# Fitting a nanobody to a lipoyl-binding domain

This site on a lipoyl-binding domain-containing protein from Alphaproteobacteria mixes nonpolar side chains, acidic helix residues and exposed loop backbone. A binder has to cover the greasy parts without leaving buried polar groups short of hydrogen-bond partners. All structures and binding effects described here are computed predictions, not experimental measurements.

Target sequence: MSKIKAITIPKWGIEMKKGTIGNWLVGVGETISNGDEIVEIETDKITNCFEATSDGKLIKVIANEGEELPVGHLIGLMSDEVVDEVEIEAFISNFMPPTFD

Starting nanobody: QVQLQESGGGLVQPGGSLRLSCAASGDVSRILFVGWYRQSPGKQRELVATIYGSGNTFHVYSVKGRFTISRENAKNAWYLQMNSLKPEDTGVYYCHANILTTPNSWGQGTQVTVSS

Modelled complex:
């Protein structure tokens, strides 16, 4: 069981290939509740918010506002536990991107 | 600080191949992942492929099966092997190093032109 949960560009539809980071609605170190809107994702069709599926805190922003990235790319990290930089570095270094075909 | 230098771009016919190289210097031990990006005329810079420290890779759909990102740990170098090149692959290609605690680093880019 990993302490760290990845935030990635979501796949909201079969045709969605990429998304652009709008505003981060939660700052690093801020508490997240299940259902909270974390970050705006702009797509070809609409702008929508990525919603948290668990409680925790935003611990790292990896993709900055304005970056356009493909579905599944790592954009941030959250955790409901205290984690140090070594754990964060290991998680990112070993990250396994999801596959969508 | 990390410095990146791309090389290997050029002019190639459709169906041809190129291998791009990205050499890193400076505090290279803190690089967590490297991405190759490209910028076509009139468009935003877009990701092409990513390789993580573990060797896990990600390739965007448009280049899957044609491009392969790789790294050579002993040389602190990353590569993008580009096969079956198409005119739509034309652009400036950049490597990008993600570092947890400092601003990320970009190279200056290398031009790839695919035309008959």
């Amino acid at each position: 069981m990993s302490k760290i949960k990845a935030i990635t560009i979501p796949k909201w539809g079969i045709e969605m290939k990429k998304g652009t980071i709008g505003n981060w609605l939660v700052g690093v170190g801020e508490t997240i509740s299940n259902g909270d809107e974390i970050v705006e994702i702009e797509t070809d069709k609409i702008t929508n918010c990525f919603e948290a599926t668990s409680d925790g805190k935003l611990i790292k922003v990896i993709a900055n506002e304005g970056e356009e990235l493909p579905v599944g790319h790592l954009i941030g990290l959250m955790s409901d536990e205290v984690v140090d930089e070594v754990e964060i570095e290991a998680f990112i270094s070993n990250f396994m991107p999801p596959t969508f075909d | 600080q990390v410095q990146l230098q791309e090389s290997g771009g050029g002019l190639v016919q459709p169906g041809g191949s190129l291998r791009l190289s990205c050499a890193a210097s400076g505090d290279v031990s803190r690089i967590l992942f490297v991405g190759w990006y490209r910028q076509s005329p009139g468009k935003q810079r877009e990701l092409v492929a990513t390789i993580y420290g573990s060797g896990n890779t990600f390739h965007v759909y448009s280049v899957k099966g044609r491009f392969t990102i790789s790294r050579e740990n002993a040389k602190n170098a990353w590569y993008l092997q580009m096969n079956s090149l198409k005119p739509e692959d034309t652009g400036v290609y950049y490597c990008h190093a993600n570092i947890l605690t400092t601003p990320n680093s970009w190279g200056q880019g290398t031009q790839v032109t695919v035309s008959s």

Numbering is sequential along each chain, rather than by an antibody scheme. Residues belong to the nanobody unless marked as the target's.

Initially, CDR1 and CDR3 meet the target helix around E89, while CDR2 and nearby framework residues reach the target loops around P70 and P97. Each mutant is made from, and compared with, the best design so far, called the template.

## N to M at position 98, L to Q at position 100

Predicted affinity decreases sharply, and the mutant cannot be placed reliably. In the template, N98 only grazes target I62, while L100 lies against target K60, E85, I88 and E89. Polar glutamine may suit their hydrocarbon portions poorly, but either edit could be responsible.

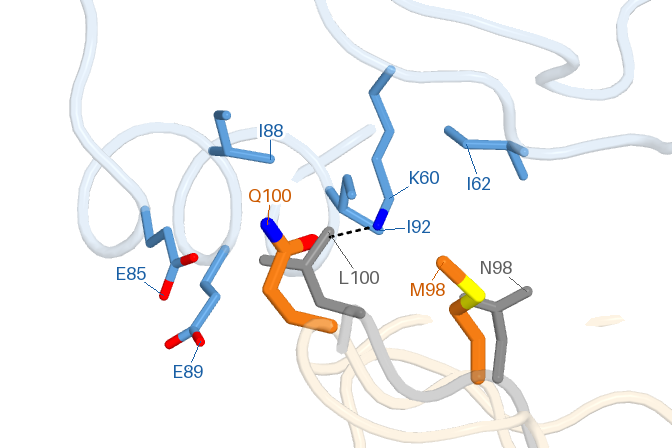
N to M at position 98 and L to Q at position 100 near target I62 and I88, with old side chains gray, new ones orange and target residues blue. The close-ups each come from a single predicted structure, whose polar contacts are dashed; some don't hold up in repeat predictions, and the text doesn't count them.

## F to Y at position 58, N to F at position 98

Predicted binding is improved, and both edits enter the template. Y58 keeps the packing against target P70 and P97 and adds a hydrogen bond to the backbone of target V71. F98 rests against target I62, which asparagine scarcely reached. Either the new bond or the added nonpolar contact could supply the gain.

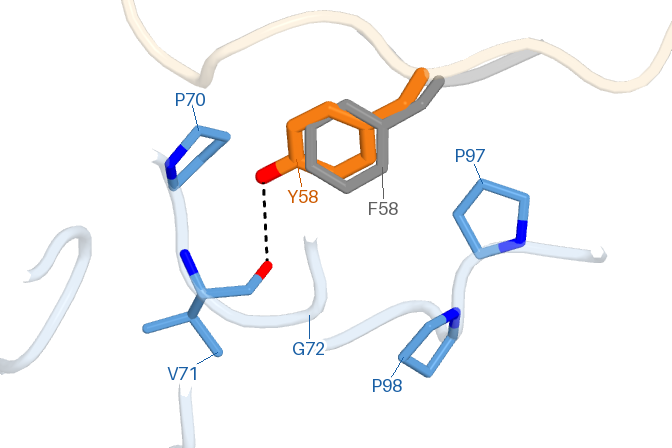
F to Y at position 58, near target P70, V71 and P97.

## G to H at position 53

Predicted binding is essentially unchanged, so the template keeps glycine. A backbone hydrogen bond with target S93 gives way to packing against the same residue, apparently an even trade.

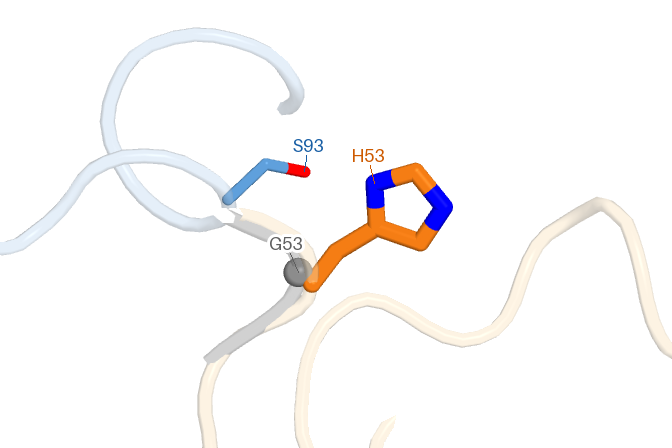
G to H at position 53, beside target S93.

## Y to I at position 58

Predicted affinity increases greatly, and I58 is carried forward. Isoleucine gives up the bond to target V71 but contacts target G72 and H73 as well as P70 and P97. Elsewhere, Y52 reaches target L74 and Y61 reaches target K17, while L47 leaves target H73. A compact, branched side chain seems to fit this loop better than a ring, even at the cost of a hydrogen bond.

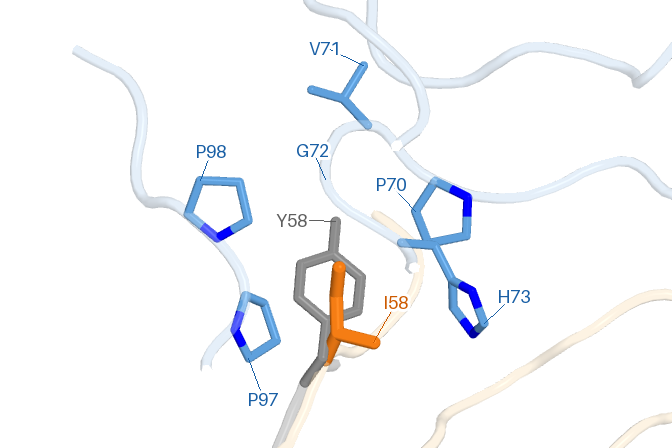
Y to I at position 58, near target P70, G72, H73 and P97.

## T to V at position 50, S to G at position 54

The modelled interface improves, making this mutant the template. Valine, shaped like threonine but nonpolar, replaces a hydrogen bond to target H73 with packing. G54 keeps the backbone-to-backbone bond with target S93, but loses serine's additional bond there and its contact with target N94.

Meanwhile, F33 gains contact with target H73, N56 meets target P97, and Y52 bonds to the backbone of target L74. The pair may let CDR2 settle more snugly, though neither edit can be credited alone.

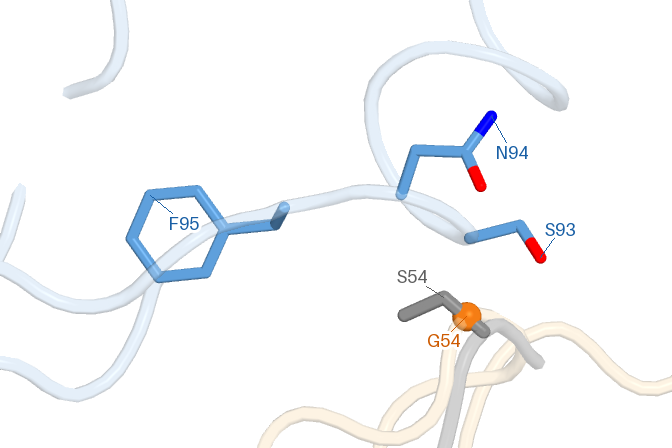
S to G at position 54, beside target S93, N94 and F95.

## F to S at position 33, V to N at position 50

This mutant ranks lower and is set aside. F33 spans target I62, H73 and I92, whereas serine makes no lasting contact, and N50 only brushes target H73. F98 picks up target I92, but Y52 loses target L74 and N56 loses target P97. Polar replacements probably leave this patch poorly covered.

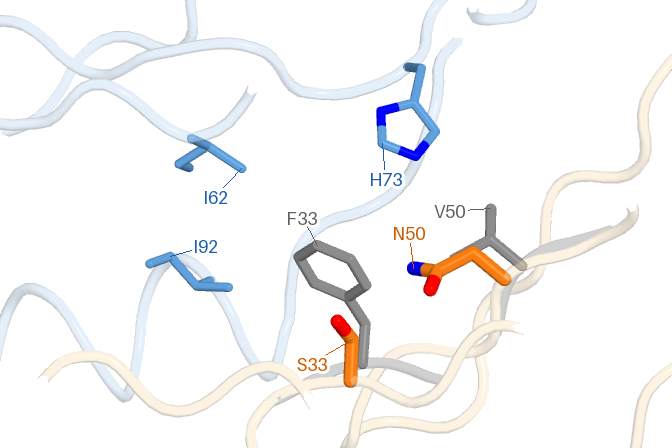
F to S at position 33 and V to N at position 50, near target I62, H73 and I92.

## R to G at position 30, F to S at position 33

Predicted binding is reduced. The salt bridge from R30 to target E89 disappears along with the F33 packing. F98 again reaches target I92, but V50 loses target H73 and Y52 loses target L74. Both S33 mutants disturb Y52, suggesting that the F33 ring helps seat CDR2.

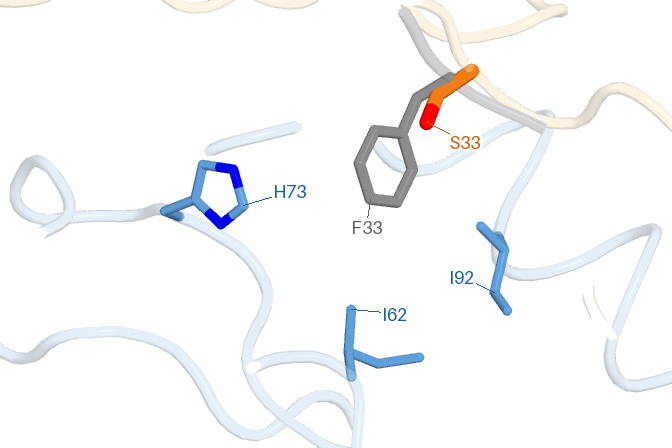
F to S at position 33, near target I62, H73 and I92.

## R to Q at position 30, L to F at position 32

The pair is computed to be strongly unfavorable. Neutral Q30 cannot keep the salt bridge to target E89, and F32 meets the same target residues as leucine, E89 and I92. L100 gains target I92, while L47 loses target L69. Lost charge pairing, added bulk or both may explain the drop.

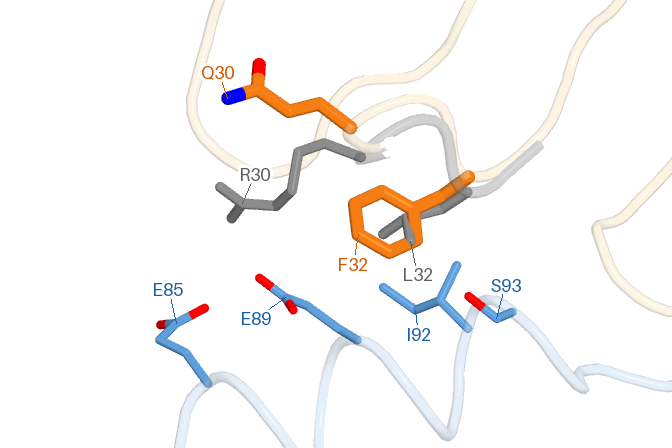
R to Q at position 30 and L to F at position 32, near target E89 and I92.

## I to F at position 58

Predicted affinity decreases steeply. The original phenylalanine touches target P70 and P97 but misses G72 and H73. Although N56 gains contacts with target N94 and F95, F33 and V50 lose target H73, and Y52 loses its bond to target L74. This lone edit suggests that I58 also helps its neighbors fit.

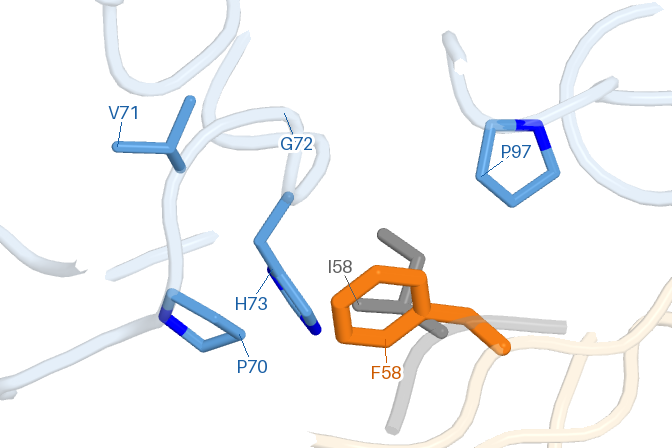
I to F at position 58, near target P70, H73 and P97.

## Y to P at position 52

The mutant ranks far lower, with no dependable binding geometry. In the template, Y52 hydrogen-bonds to target H73 and the L74 backbone, and lies against target L74, F95 and P97. Proline lacks both the aromatic ring and the hydroxyl, and may also distort CDR2.

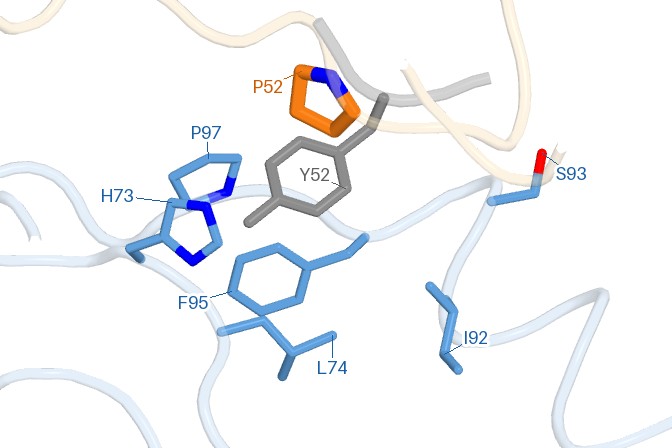
Y to P at position 52, overlaid on the template's pose near target H73, L74 and F95.

## Y to L at position 52, L to E at position 100

Predicted binding is greatly reduced, and no convincing complex emerges. Leucine cannot make tyrosine's side-chain hydrogen bonds, while E100 would bring negative charge near target E85 and E89. Either could be costly.

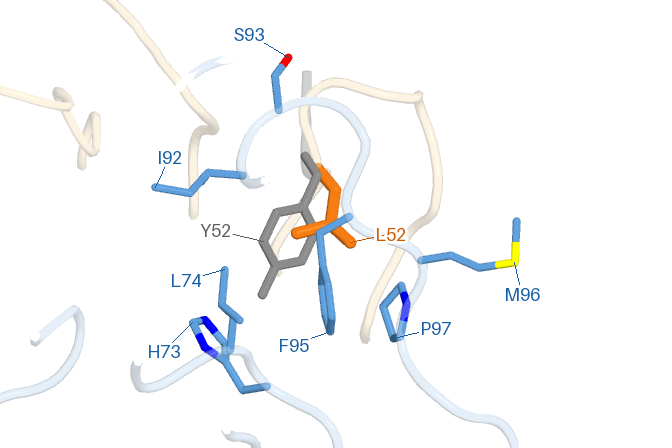
Y to L at position 52, overlaid on the template's pose near target H73, L74 and F95.

## G to A at position 54, L to F at position 100

The modelled interface deteriorates. A54 keeps the backbone bond with target S93 and adds contact with target N94. F100 retains leucine's packing partners and adds a backbone hydrogen bond to target K60. These contacts do not explain the decline.

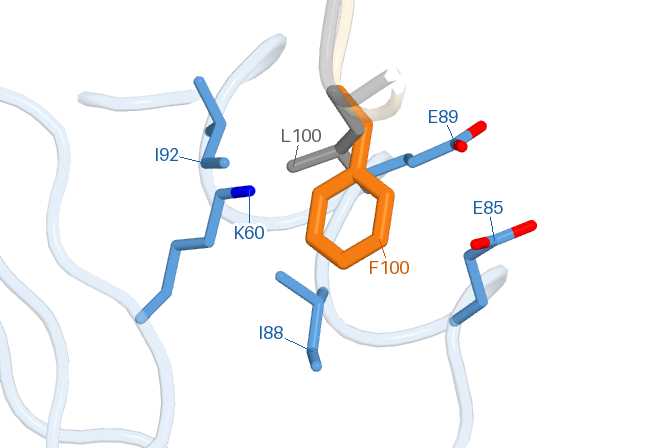
L to F at position 100, among target K60, E85, I88 and E89.

## R to K at position 30, F to V at position 98

A large decrease in predicted affinity follows. Lysine keeps the positive charge but pairs with target E85 instead of E89. V98 hardly reaches target I62, and G53 loses its backbone bond with target S93. Preserving charge and nonpolar character is apparently not enough when reach and shape change.

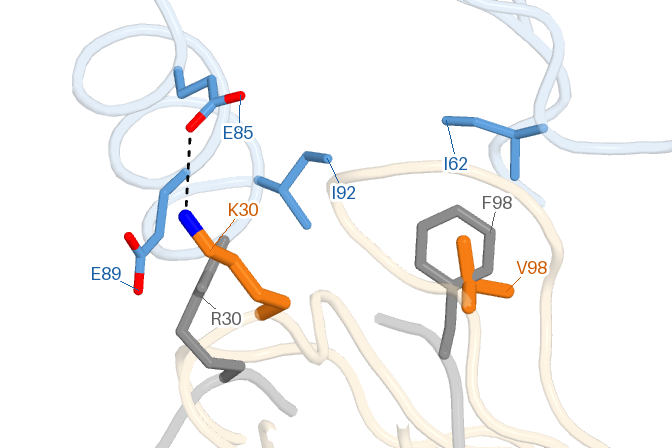
R to K at position 30 and F to V at position 98, near target I62, E85 and E89.

## Y to F at position 52, L to V at position 100

These edits are computed to be highly unfavorable, leaving the nanobody's placement uncertain. F52 lacks the hydroxyl for bonding to target H73 and L74, and V100 has less reach toward the target helix. Their effects cannot be separated here.

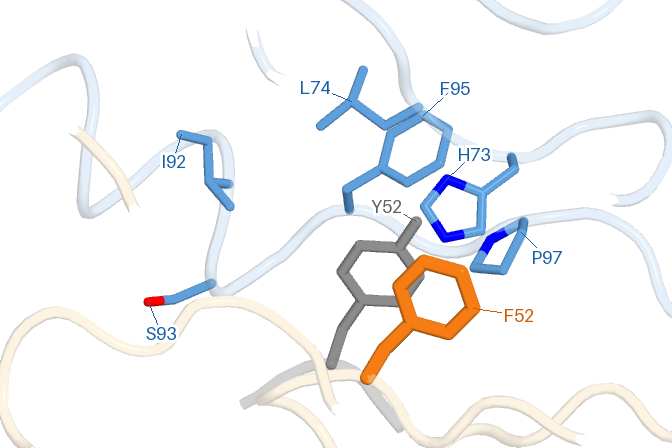
Y to F at position 52, near target H73, L74 and F95.

## Y to F at position 52, N to H at position 56

Predicted binding is severely reduced, again without a reliable pose. Besides removing the Y52 hydroxyl, this mutant replaces N56, which bonds to the backbone of target F95 and contacts target M96 and P97. Bulkier histidine may not reproduce that fit.

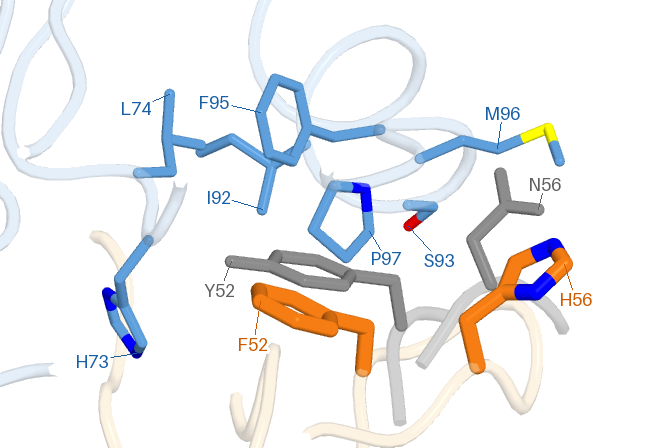
Y to F at position 52 and N to H at position 56, near target H73, F95 and M96.

## N to G at position 56, I to Y at position 58

The modelled interface deteriorates markedly. G56 loses asparagine's hydrogen bond and only skims target F95, M96 and P97, while Y58 misses target G72 and H73. F33 and V50 lose target H73, and Y52 loses its bond to target L74. Phenylalanine at position 58 causes the same losses around target H73, so the ring probably contributes.

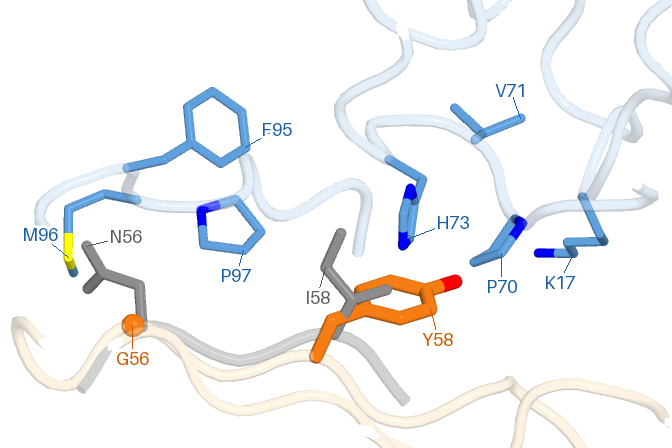
N to G at position 56 and I to Y at position 58, near target P70, F95 and P97.

## R to G at position 30, Y to F at position 52

This mutant ranks far below the template and has no trustworthy pose. Glycine removes the charge that pairs with target E89, and phenylalanine removes the Y52 hydroxyl. Every F52 mutant fares similarly, which implicates the hydroxyl, although each carries another edit.

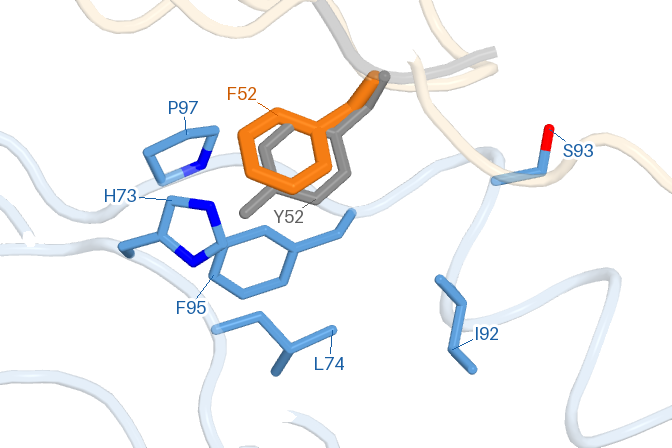
Y to F at position 52, overlaid on the template's pose near target H73, L74 and P97.

## The final template and what the target favors

The best design carries V50, G54, I58 and F98, and its predicted binding is greatly improved over the start.

Final sequence: QVQLQESGGGLVQPGGSLRLSCAASGDVSRILFVGWYRQSPGKQRELVAVIYGGGNTIHVYSVKGRFTISRENAKNAWYLQMNSLKPEDTGVYYCHAFILTTPNSWGQGTQVTVSS

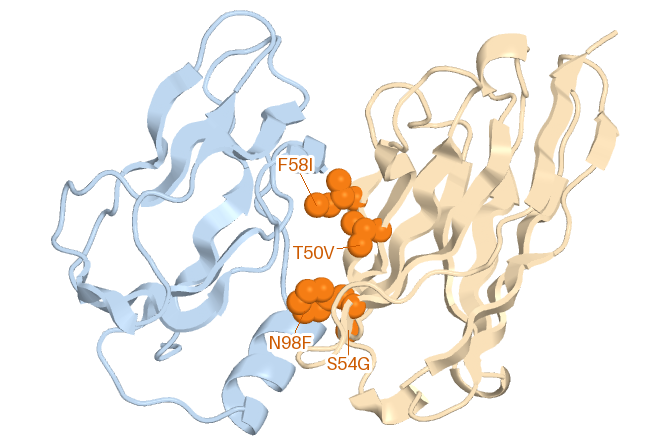
The final complex, with the target pale blue, the nanobody pale orange and side chains that differ from the start as orange spheres.

At the target loops, the predictions favor tyrosine at position 52, combining ring packing with hydrogen bonds to target H73 and L74. They favor nonpolar cover around target H73 from F33, V50 and I58, with isoleucine at 58 the best-isolated preference. Small G54 and polar N56 match the exposed backbone of target S93 and F95.

On the helix side, the favored design pairs R30 with target E89, packs leucines at 32 and 100, and covers nearby target I62 with F98. The predictions argue against phenylalanine or tyrosine at 58 and against replacing Y52. Less directly, since the evidence comes from paired edits, they discourage polar residues at 33 and 100 and substitutions at 30 and 56.